# Fitting a nanobody to a bacterial heme-binding protein

A surface that mixes charged and oily groups poses a chemical problem for a binder. Its nonpolar patches can be covered, but any polar group buried along with them loses its water and needs a new partner. The target here, a heme-binding protein from a Gammaproteobacteria bacterium, presents such a surface, with lysines and arginines among helices and loops that also expose alanines, leucines and aromatic rings.

Target sequence: MKYKTGYLALIAALHLLFPMQFSYAQSMRPTLDSDAAQTIIEACKQKALENDWKMAIAIYDDRATLMAFLRMDGVKTGNVRIALLKAEAAASYGRPTKLWAERAEKNPAYLGLPAFPGFGGGEAIFTSDGTLLGGVGVSGSSDSNDAACAQAGILAAELQFQTN

Starting nanobody: QVQLQESGGGLVQAGGSLRLSCAVSGITVSSADMYWYRQAPGKQRELVAIILVGGETLYADSAKGRFTISRDNTKNTVYLQMDNLKPEDTAVYYCNAYVDDTNYWGQGTQVTVSS

This is the structural model for those sequences.
Amino acid sequence: MKYKTGYLALIAALHLLFPMQFSYAQSMRPTLDSDAAQTIIEACKQKALENDWKMAIAIYDDRATLMAFLRMDGVKTGNVRIALLKAEAAASYGRPTKLWAERAEKNPAYLGLPAFPGFGGGEAIFTSDGTLLGGVGVSGSSDSNDAACAQAGILAAELQFQTN
Amino acid sequence: QVQLQESGGGLVQAGGSLRLSCAVSGITVSSADMYWYRQAPGKQRELVAIILVGGETLYADSAKGRFTISRDNTKNTVYLQMDNLKPEDTAVYYCNAYVDDTNYWGQGTQVTVSS
Repeated sequence: MKYKTGYLALIAALHLLFPMQFSYAQSMRPTLDSDAAQTIIEACKQKALENDWKMAIAIYDDRATLMAFLRMDGVKTGNVRIALLKAEAAASYGRPTKLWAERAEKNPAYLGLPAFPGFGGGEAIFTSDGTLLGGVGVSGSSDSNDAACAQAGILAAELQFQTN
Repeated sequence: QVQLQESGGGLVQAGGSLRLSCAVSGITVSSADMYWYRQAPGKQRELVAIILVGGETLYADSAKGRFTISRDNTKNTVYLQMDNLKPEDTAVYYCNAYVDDTNYWGQGTQVTVSS
């Protein structure tokens, strides 16, 4: 008993002389909220209507989890799955899916990566200071038109799809 | 190696017009999405206009209806036509391209709009 008690008292006294520095096992970061996700969807939808595009529009957060989705009337079922994949890829890699499509042209092994759609129309979402918030995936027209819809949405939410 | 060079800035009275040019080398302008940004003193750089590879254009709300982005593939040049200029348009204007995961910036051209 005496040695165990003394040992514990000595350890406690040492901590008082050299304060333990504690750190939390967590960090704080901004997250995409549902109002921003809805704003992105609505602006992309309006862009699509103006151009007579039929789009599937998916919004993923920075954990690559679905936050919001819109299937415009007349969108084919295959475009639904493609939009979801593009959003997941953009959120997961923090890059436009066009980049990975370009790389896959040079090295087809890139098509084997998880959540790697191999074509444009997915856009990453950033804060003004460059923090990744998630991704937008759009499918229903050409890759460039899909990207335009996503970018129009991100701009309307006063967010960024490009850092720097 | 990609290089961007802006020109066409200057002093103009409110209500006037300017056309900015961005001469591009190292890539073809039609193969990259091209951007105009601006930065006023003490403010963050902000997007002004976009022209995508497919030709679709996008504008910030502050630029809509007054500014027009375009490109000339023969001259490998991107333009920003700025009409009905306002004192709040006073800034350094930058051309930008995102190519192979790298942002390329020009040195900027000063636009000053007097009242």

Every structure and binding outcome here comes from computation, with no measurement behind it. Residues are numbered sequentially along each chain, not by an antibody scheme. Each round makes one replacement in the best design so far and is judged against that design.

## Where the binding loops meet basic residues

Round 1. In silico, Asp101 to Trp should lower affinity for the target. In the binder's CDR3 loop, Asp101 forms a salt bridge with the target's Arg95 and rests against Leu99. The variant has no reliable pose, so its contacts are unknown, but a large neutral ring cannot supply that charge pairing. Asp101 stays.

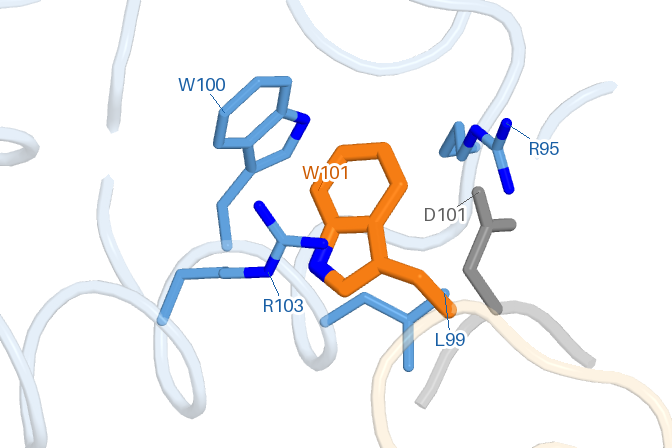
Asp101 to Trp near the target's Arg95, Leu99 and Arg103, with the old side chain gray, the new one orange and target residues blue. These views use one predicted model apiece and draw its polar contacts as dashes; the text goes by what most predictions agree on, which may be fewer bonds.

Round 2. If the binder is given Asp33 to Thr, it will likely bind the target far worse. This CDR1 aspartate pairs with the target's Lys98, and without it the complex cannot be modelled with confidence. A precisely placed carboxylate may be needed here, so Asp33 is kept.

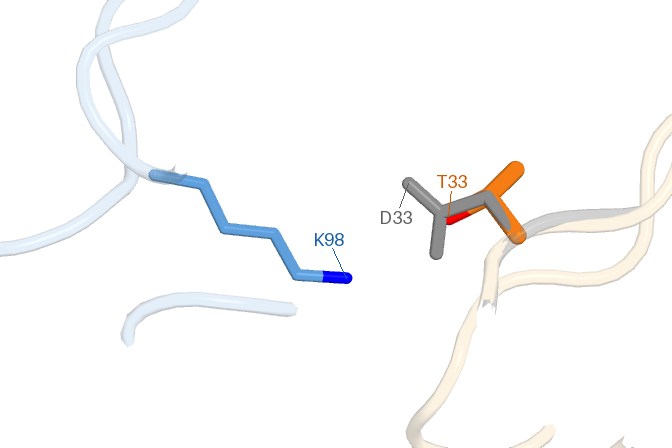
Asp33 to Thr beside the target's Lys98, with the variant laid onto the earlier pose.

Round 3. Note: Val53 to Asp is expected to strengthen the complex with the target. In CDR2, valine only grazes the target's Lys98 and Ser144, whereas aspartate makes a salt bridge to the first and a hydrogen bond to the second. A polar side chain probably suits these polar neighbors better. Elsewhere, the binder's Leu52 gains contact with the target's Ala147, and its Asn103 loses a hydrogen bond to the backbone of the target's Thr163. Asp53 joins the best design so far.

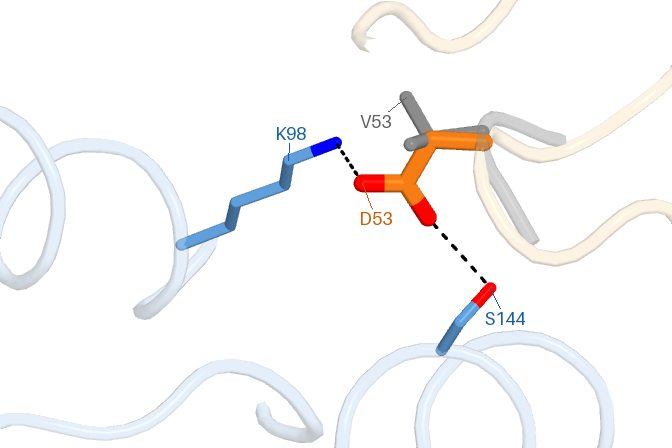
Val53 to Asp with the target's Lys98 and Ser144.

## CDR2 against the target's helices

Round 4. In silico, Leu58 to Tyr should lower affinity for the target sharply. The binder's Leu58 lies against the target's Lys47, Ala148, Gln151, Ala152 and Leu155. The tyrosine variant finds no dependable pose, perhaps because its long, rigid side chain crowds these helices, and it is dropped.

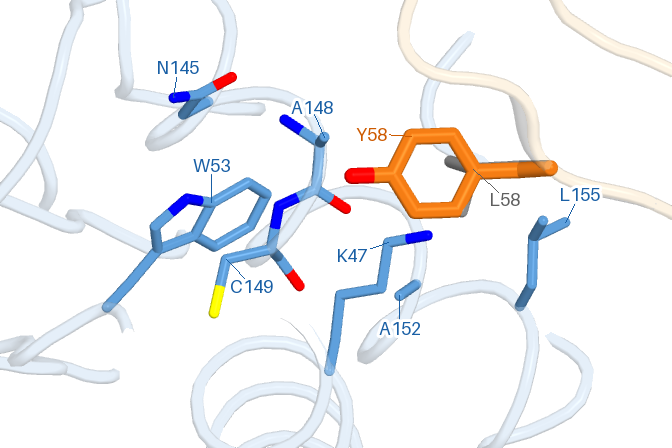
Leu58 to Tyr, laid onto the earlier pose, near the target's Lys47, Ala148, Ala152 and Leu155.

Round 5. Given Glu56 to Trp, the binder will likely bind the target much worse. Glu56 touches the target's Trp53 and Ala148 and forms a salt bridge with Lys47. Tryptophan leaves the pose uncertain, and its bulk may be more than this spot can hold. Glu56 is retained.

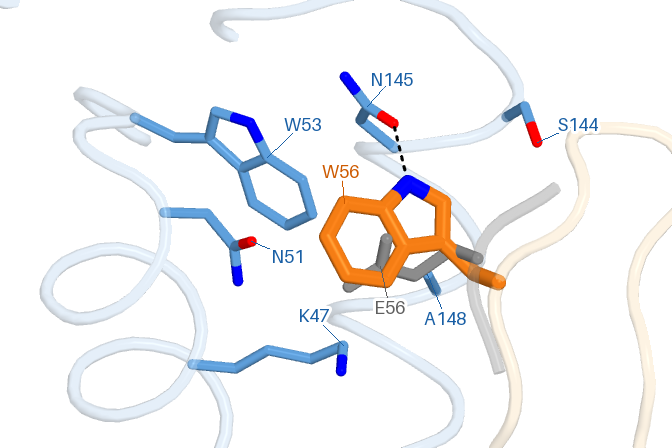
Glu56 to Trp near the target's Lys47, Trp53 and Ala148.

Round 6. Note: Asp53 to Leu is expected to weaken the complex greatly. Leucine can form neither of aspartate's polar bonds to the target's Lys98 and Ser144, and no trustworthy pose emerges. An oily group seems ill suited to this polar pair, so Asp53 remains.

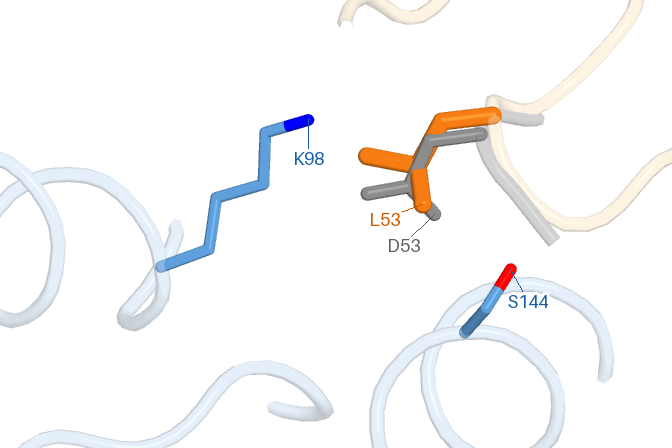
Asp53 to Leu beside the target's Lys98 and Ser144.

Round 7. In silico, Leu58 to Asp should raise affinity for the target. The binder trades leucine's broad contact with the helices for a salt bridge to the target's Lys47. Its Tyr35 also gains a hydrogen bond to the target's Gln151, its Leu52 settles against that same glutamine, and its Asn103 regains the bond to the target's Thr163 backbone. A short acid may both satisfy the lysine and let the binder seat itself better. Asp58 is carried forward.

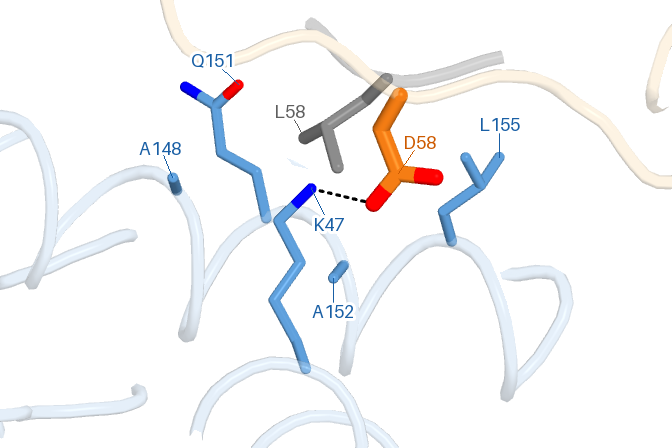
Leu58 to Asp with the target's Lys47, Ala148, Gln151, Ala152 and Leu155.

Round 8. If the binder is given Tyr59 to Ile, it will likely bind far worse. This CDR2 tyrosine only brushes the target's Leu155, and isoleucine makes no consistent contact. Yet the pose shifts: the binder's Tyr35 and Asn96 lose contacts with the target's Gln162, and its Leu52 parts from the target's Gln151. The position's own contacts do not explain so large an effect, though tyrosine may support the loop's shape. Tyr59 stays.

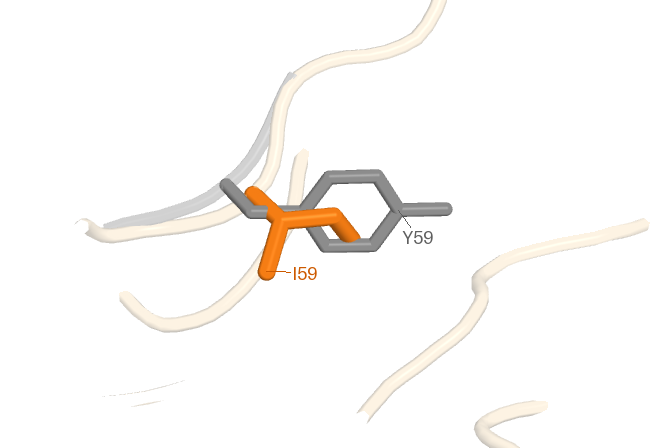
Tyr59 to Ile, with the old binder laid onto the new pose and no target residue near enough to draw.

## The CDR1 and CDR3 contacts

Round 9. Note: Asp101 to Ser is expected to weaken the complex severely. Serine is small and polar, but it cannot keep the salt bridge to the target's Arg95, and the model offers no reliable pose. Since both a large and a small neutral residue fare worse, the charge probably matters. Asp101 is kept.

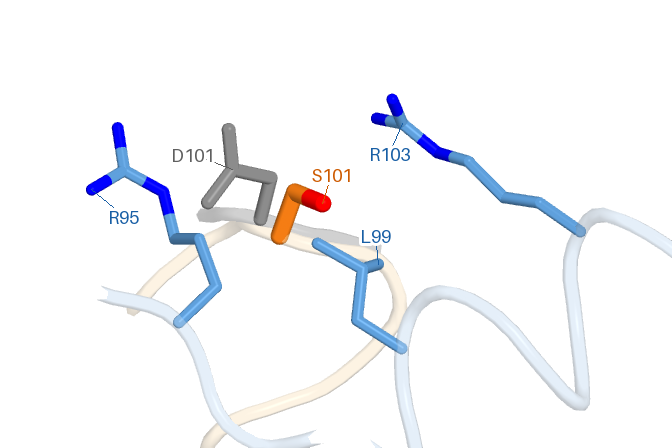
Asp101 to Ser, laid onto the earlier pose, near the target's Arg95, Leu99 and Arg103.

Round 10. In silico, Asp33 to Glu should lower affinity by a wide margin. Glutamate keeps the charge and adds just one methylene, yet the binder adopts a different pose, in which this residue leaves the target's Lys98 and merely skims its Trp100. Reach appears to matter as well as charge, and Asp33 stays.

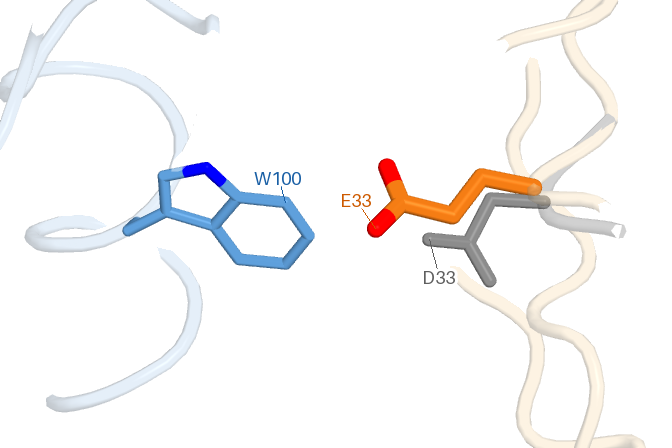
Asp33 to Glu near the target's Trp100, with the old binder laid onto the new pose.

Round 11. With Tyr98 to Leu, the binder will likely bind the target much worse. Tyrosine rests on the target's Pro96, and leucine keeps that contact while adding Leu99. However, the CDR3 charges change partners. The binder's Asp100 leaves the target's Arg103 for Lys106 and comes close to the like-charged Glu102, while the binder's Asp101 picks up Arg103. The rearrangement and repulsion may outweigh the added packing, so Tyr98 is retained.

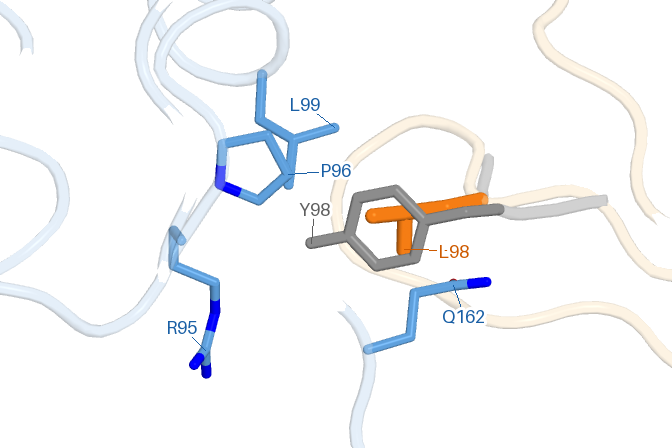
Tyr98 to Leu with the target's Arg95, Pro96, Leu99 and Gln162.

Round 12. Note: Tyr35 to Arg is expected to weaken the complex greatly. This CDR1 tyrosine hydrogen-bonds to the target's Gln151 and lies against Gln151, Phe161 and Gln162. Arginine yields no credible pose, plausibly because a flexible, charged chain is a poor substitute for the ring. Tyr35 remains.

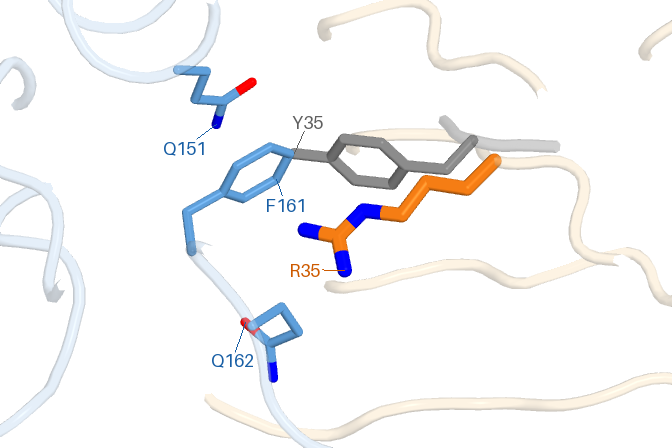
Tyr35 to Arg among the target's Gln151, Phe161 and Gln162.

## Around the target's Trp53, Gln151 and Ser144

Round 13. In silico, Glu56 to Val should raise affinity for the target. In the best design so far, Asp58 pairs with the target's Lys47, and Glu56 only packs against the target's Trp53 and Ala148. Valine touches the same two residues, so new contacts do not explain the gain. A compact nonpolar group may cover this patch without the cost of drawing an unpaired charge out of water. Val56 is adopted.

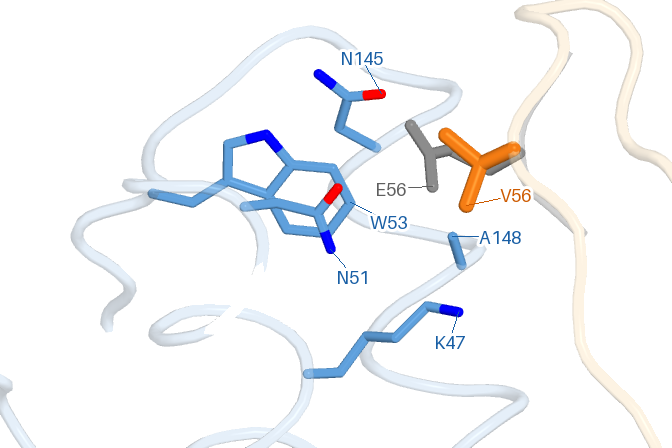
Glu56 to Val near the target's Lys47, Trp53 and Ala148.

Round 14. If the binder is given Tyr35 to Ser, it will likely bind far worse. Serine keeps a hydroxyl, but is probably too short to reach the target's Gln151 or cover Phe161 and Gln162. The pose becomes uncertain, and the replacement is discarded.

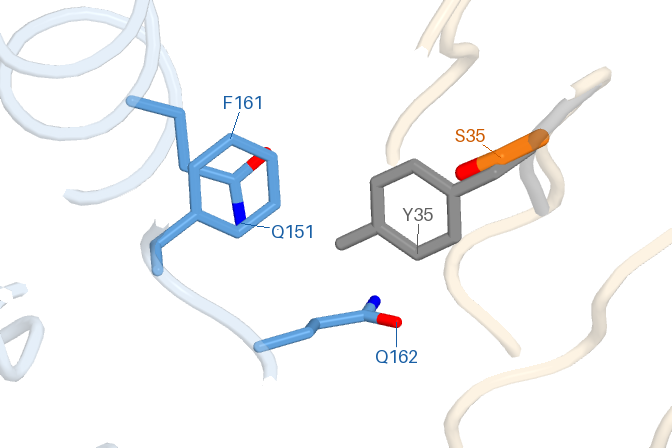
Tyr35 to Ser, laid onto the earlier pose, near the target's Gln151, Phe161 and Gln162.

Round 15. Note: Tyr35 to Asp is expected to weaken the complex severely. Again no dependable pose appears. Aspartate removes the ring and would put a charge among the target's neutral Gln151, Phe161 and Gln162. Together, the three variants suggest that tyrosine's shape is needed, and it stays.

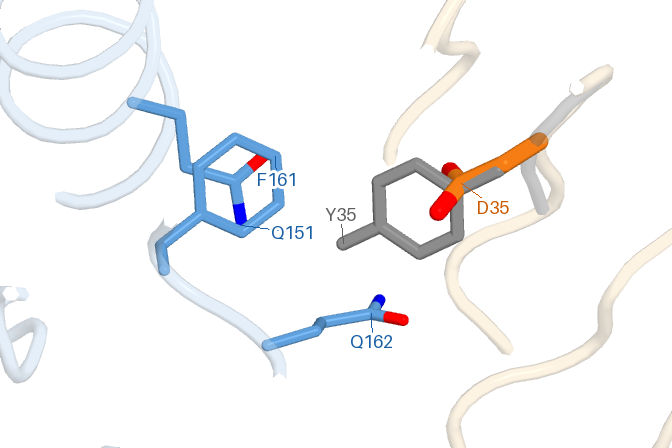
Tyr35 to Asp, laid onto the earlier pose, near the target's Gln151, Phe161 and Gln162.

Round 16. In silico, Asp53 to Val should lower affinity steeply. Restoring the starting residue reduces the salt bridge with the target's Lys98 and the hydrogen bond to Ser144 to glancing contacts. The preference for a polar group seems to persist, and Asp53 is kept.

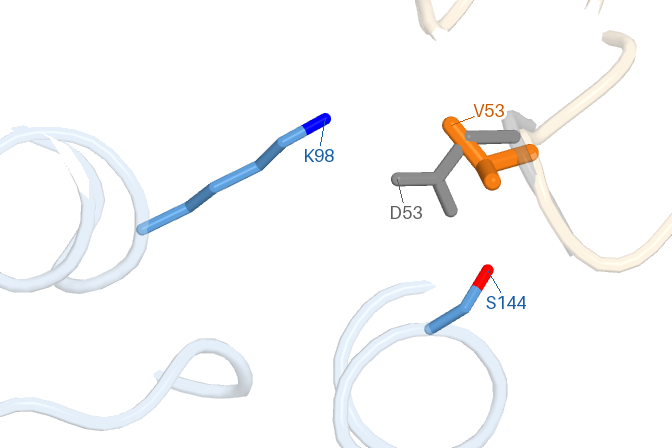
Asp53 to Val beside the target's Lys98 and Ser144.

Round 17. Given Gly54 to Gln, the binder will likely bind the target worse. This CDR2 glycine hydrogen-bonds through its backbone to the target's Ser144. Glutamine instead leans on Ser144 and bonds to Ser142. The new bond apparently does not repay the lost one, and the loop may need glycine's flexibility. Gly54 stays.

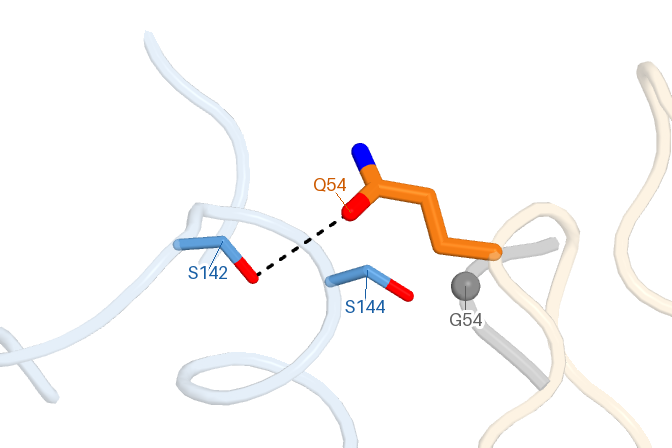
Gly54 to Gln with the target's Ser142 and Ser144.

Round 18. Note: Asp53 to Ser is expected to leave the complex about as strong as before. Serine makes only faint contact with the target's Lys98 and Ser144, and the binder's framework Tyr37 loses its hydrogen bond to the target's Gln162. The contacts alone do not explain this tolerance. Since valine and leucine fare badly, being small and polar may count for more here than the salt bridge. With no clear gain, Asp53 remains.

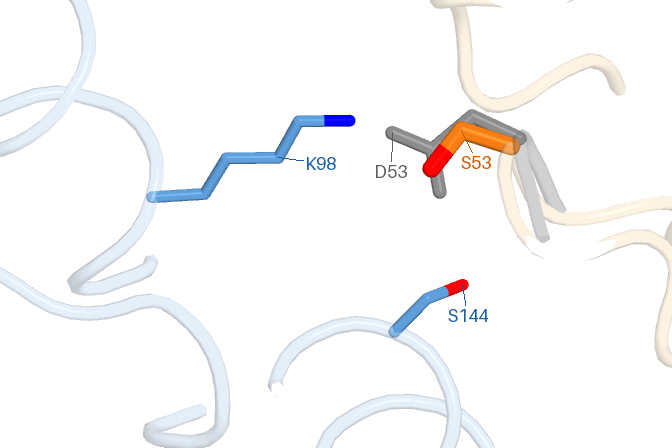
Asp53 to Ser beside the target's Lys98 and Ser144.

## The whole interface

The best design overall carries Val53 to Asp, Glu56 to Val and Leu58 to Asp, all in CDR2. It is predicted to bind far better than the starting nanobody, and its interface is modelled with confidence.

Final nanobody: QVQLQESGGGLVQAGGSLRLSCAVSGITVSSADMYWYRQAPGKQRELVAIILDGGVTDYADSAKGRFTISRDNTKNTVYLQMDNLKPEDTAVYYCNAYVDDTNYWGQGTQVTVSS

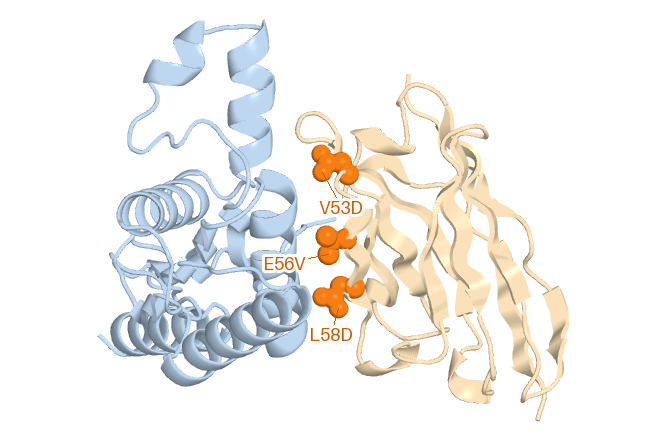
The final complex, with the target pale blue, the binder pale orange and the side chains that differ from the start as orange spheres.

## What this target wants from a binder

The predictions favor short acids facing the target's basic residues: binder Asp33 at Lys98, Asp58 at Lys47 and Asp101 at Arg95. The binder's Asp100 also pairs with the target's Arg103, though it is never varied. Binder position 53 prefers a small polar residue, aspartate or serine, beside the target's Lys98 and Ser144.

Between these polar sites, the predictions favor closely fitted packing. The binder's Tyr35 lies over the target's Gln151, Phe161 and Gln162, its Tyr98 on Pro96, and its compact Val56 against Trp53 and Ala148. The binder's Gly54 and Tyr59 are also best kept, possibly for the shape of CDR2.

The same predictions argue against bulky aromatics at binder positions 56 and 58, oily side chains at 53, and neutral residues at 33 and 101. Even a longer acid at 33 fares badly, and an added contact, as at 54 or 98, is no assurance of a gain when existing polar bonds are disturbed.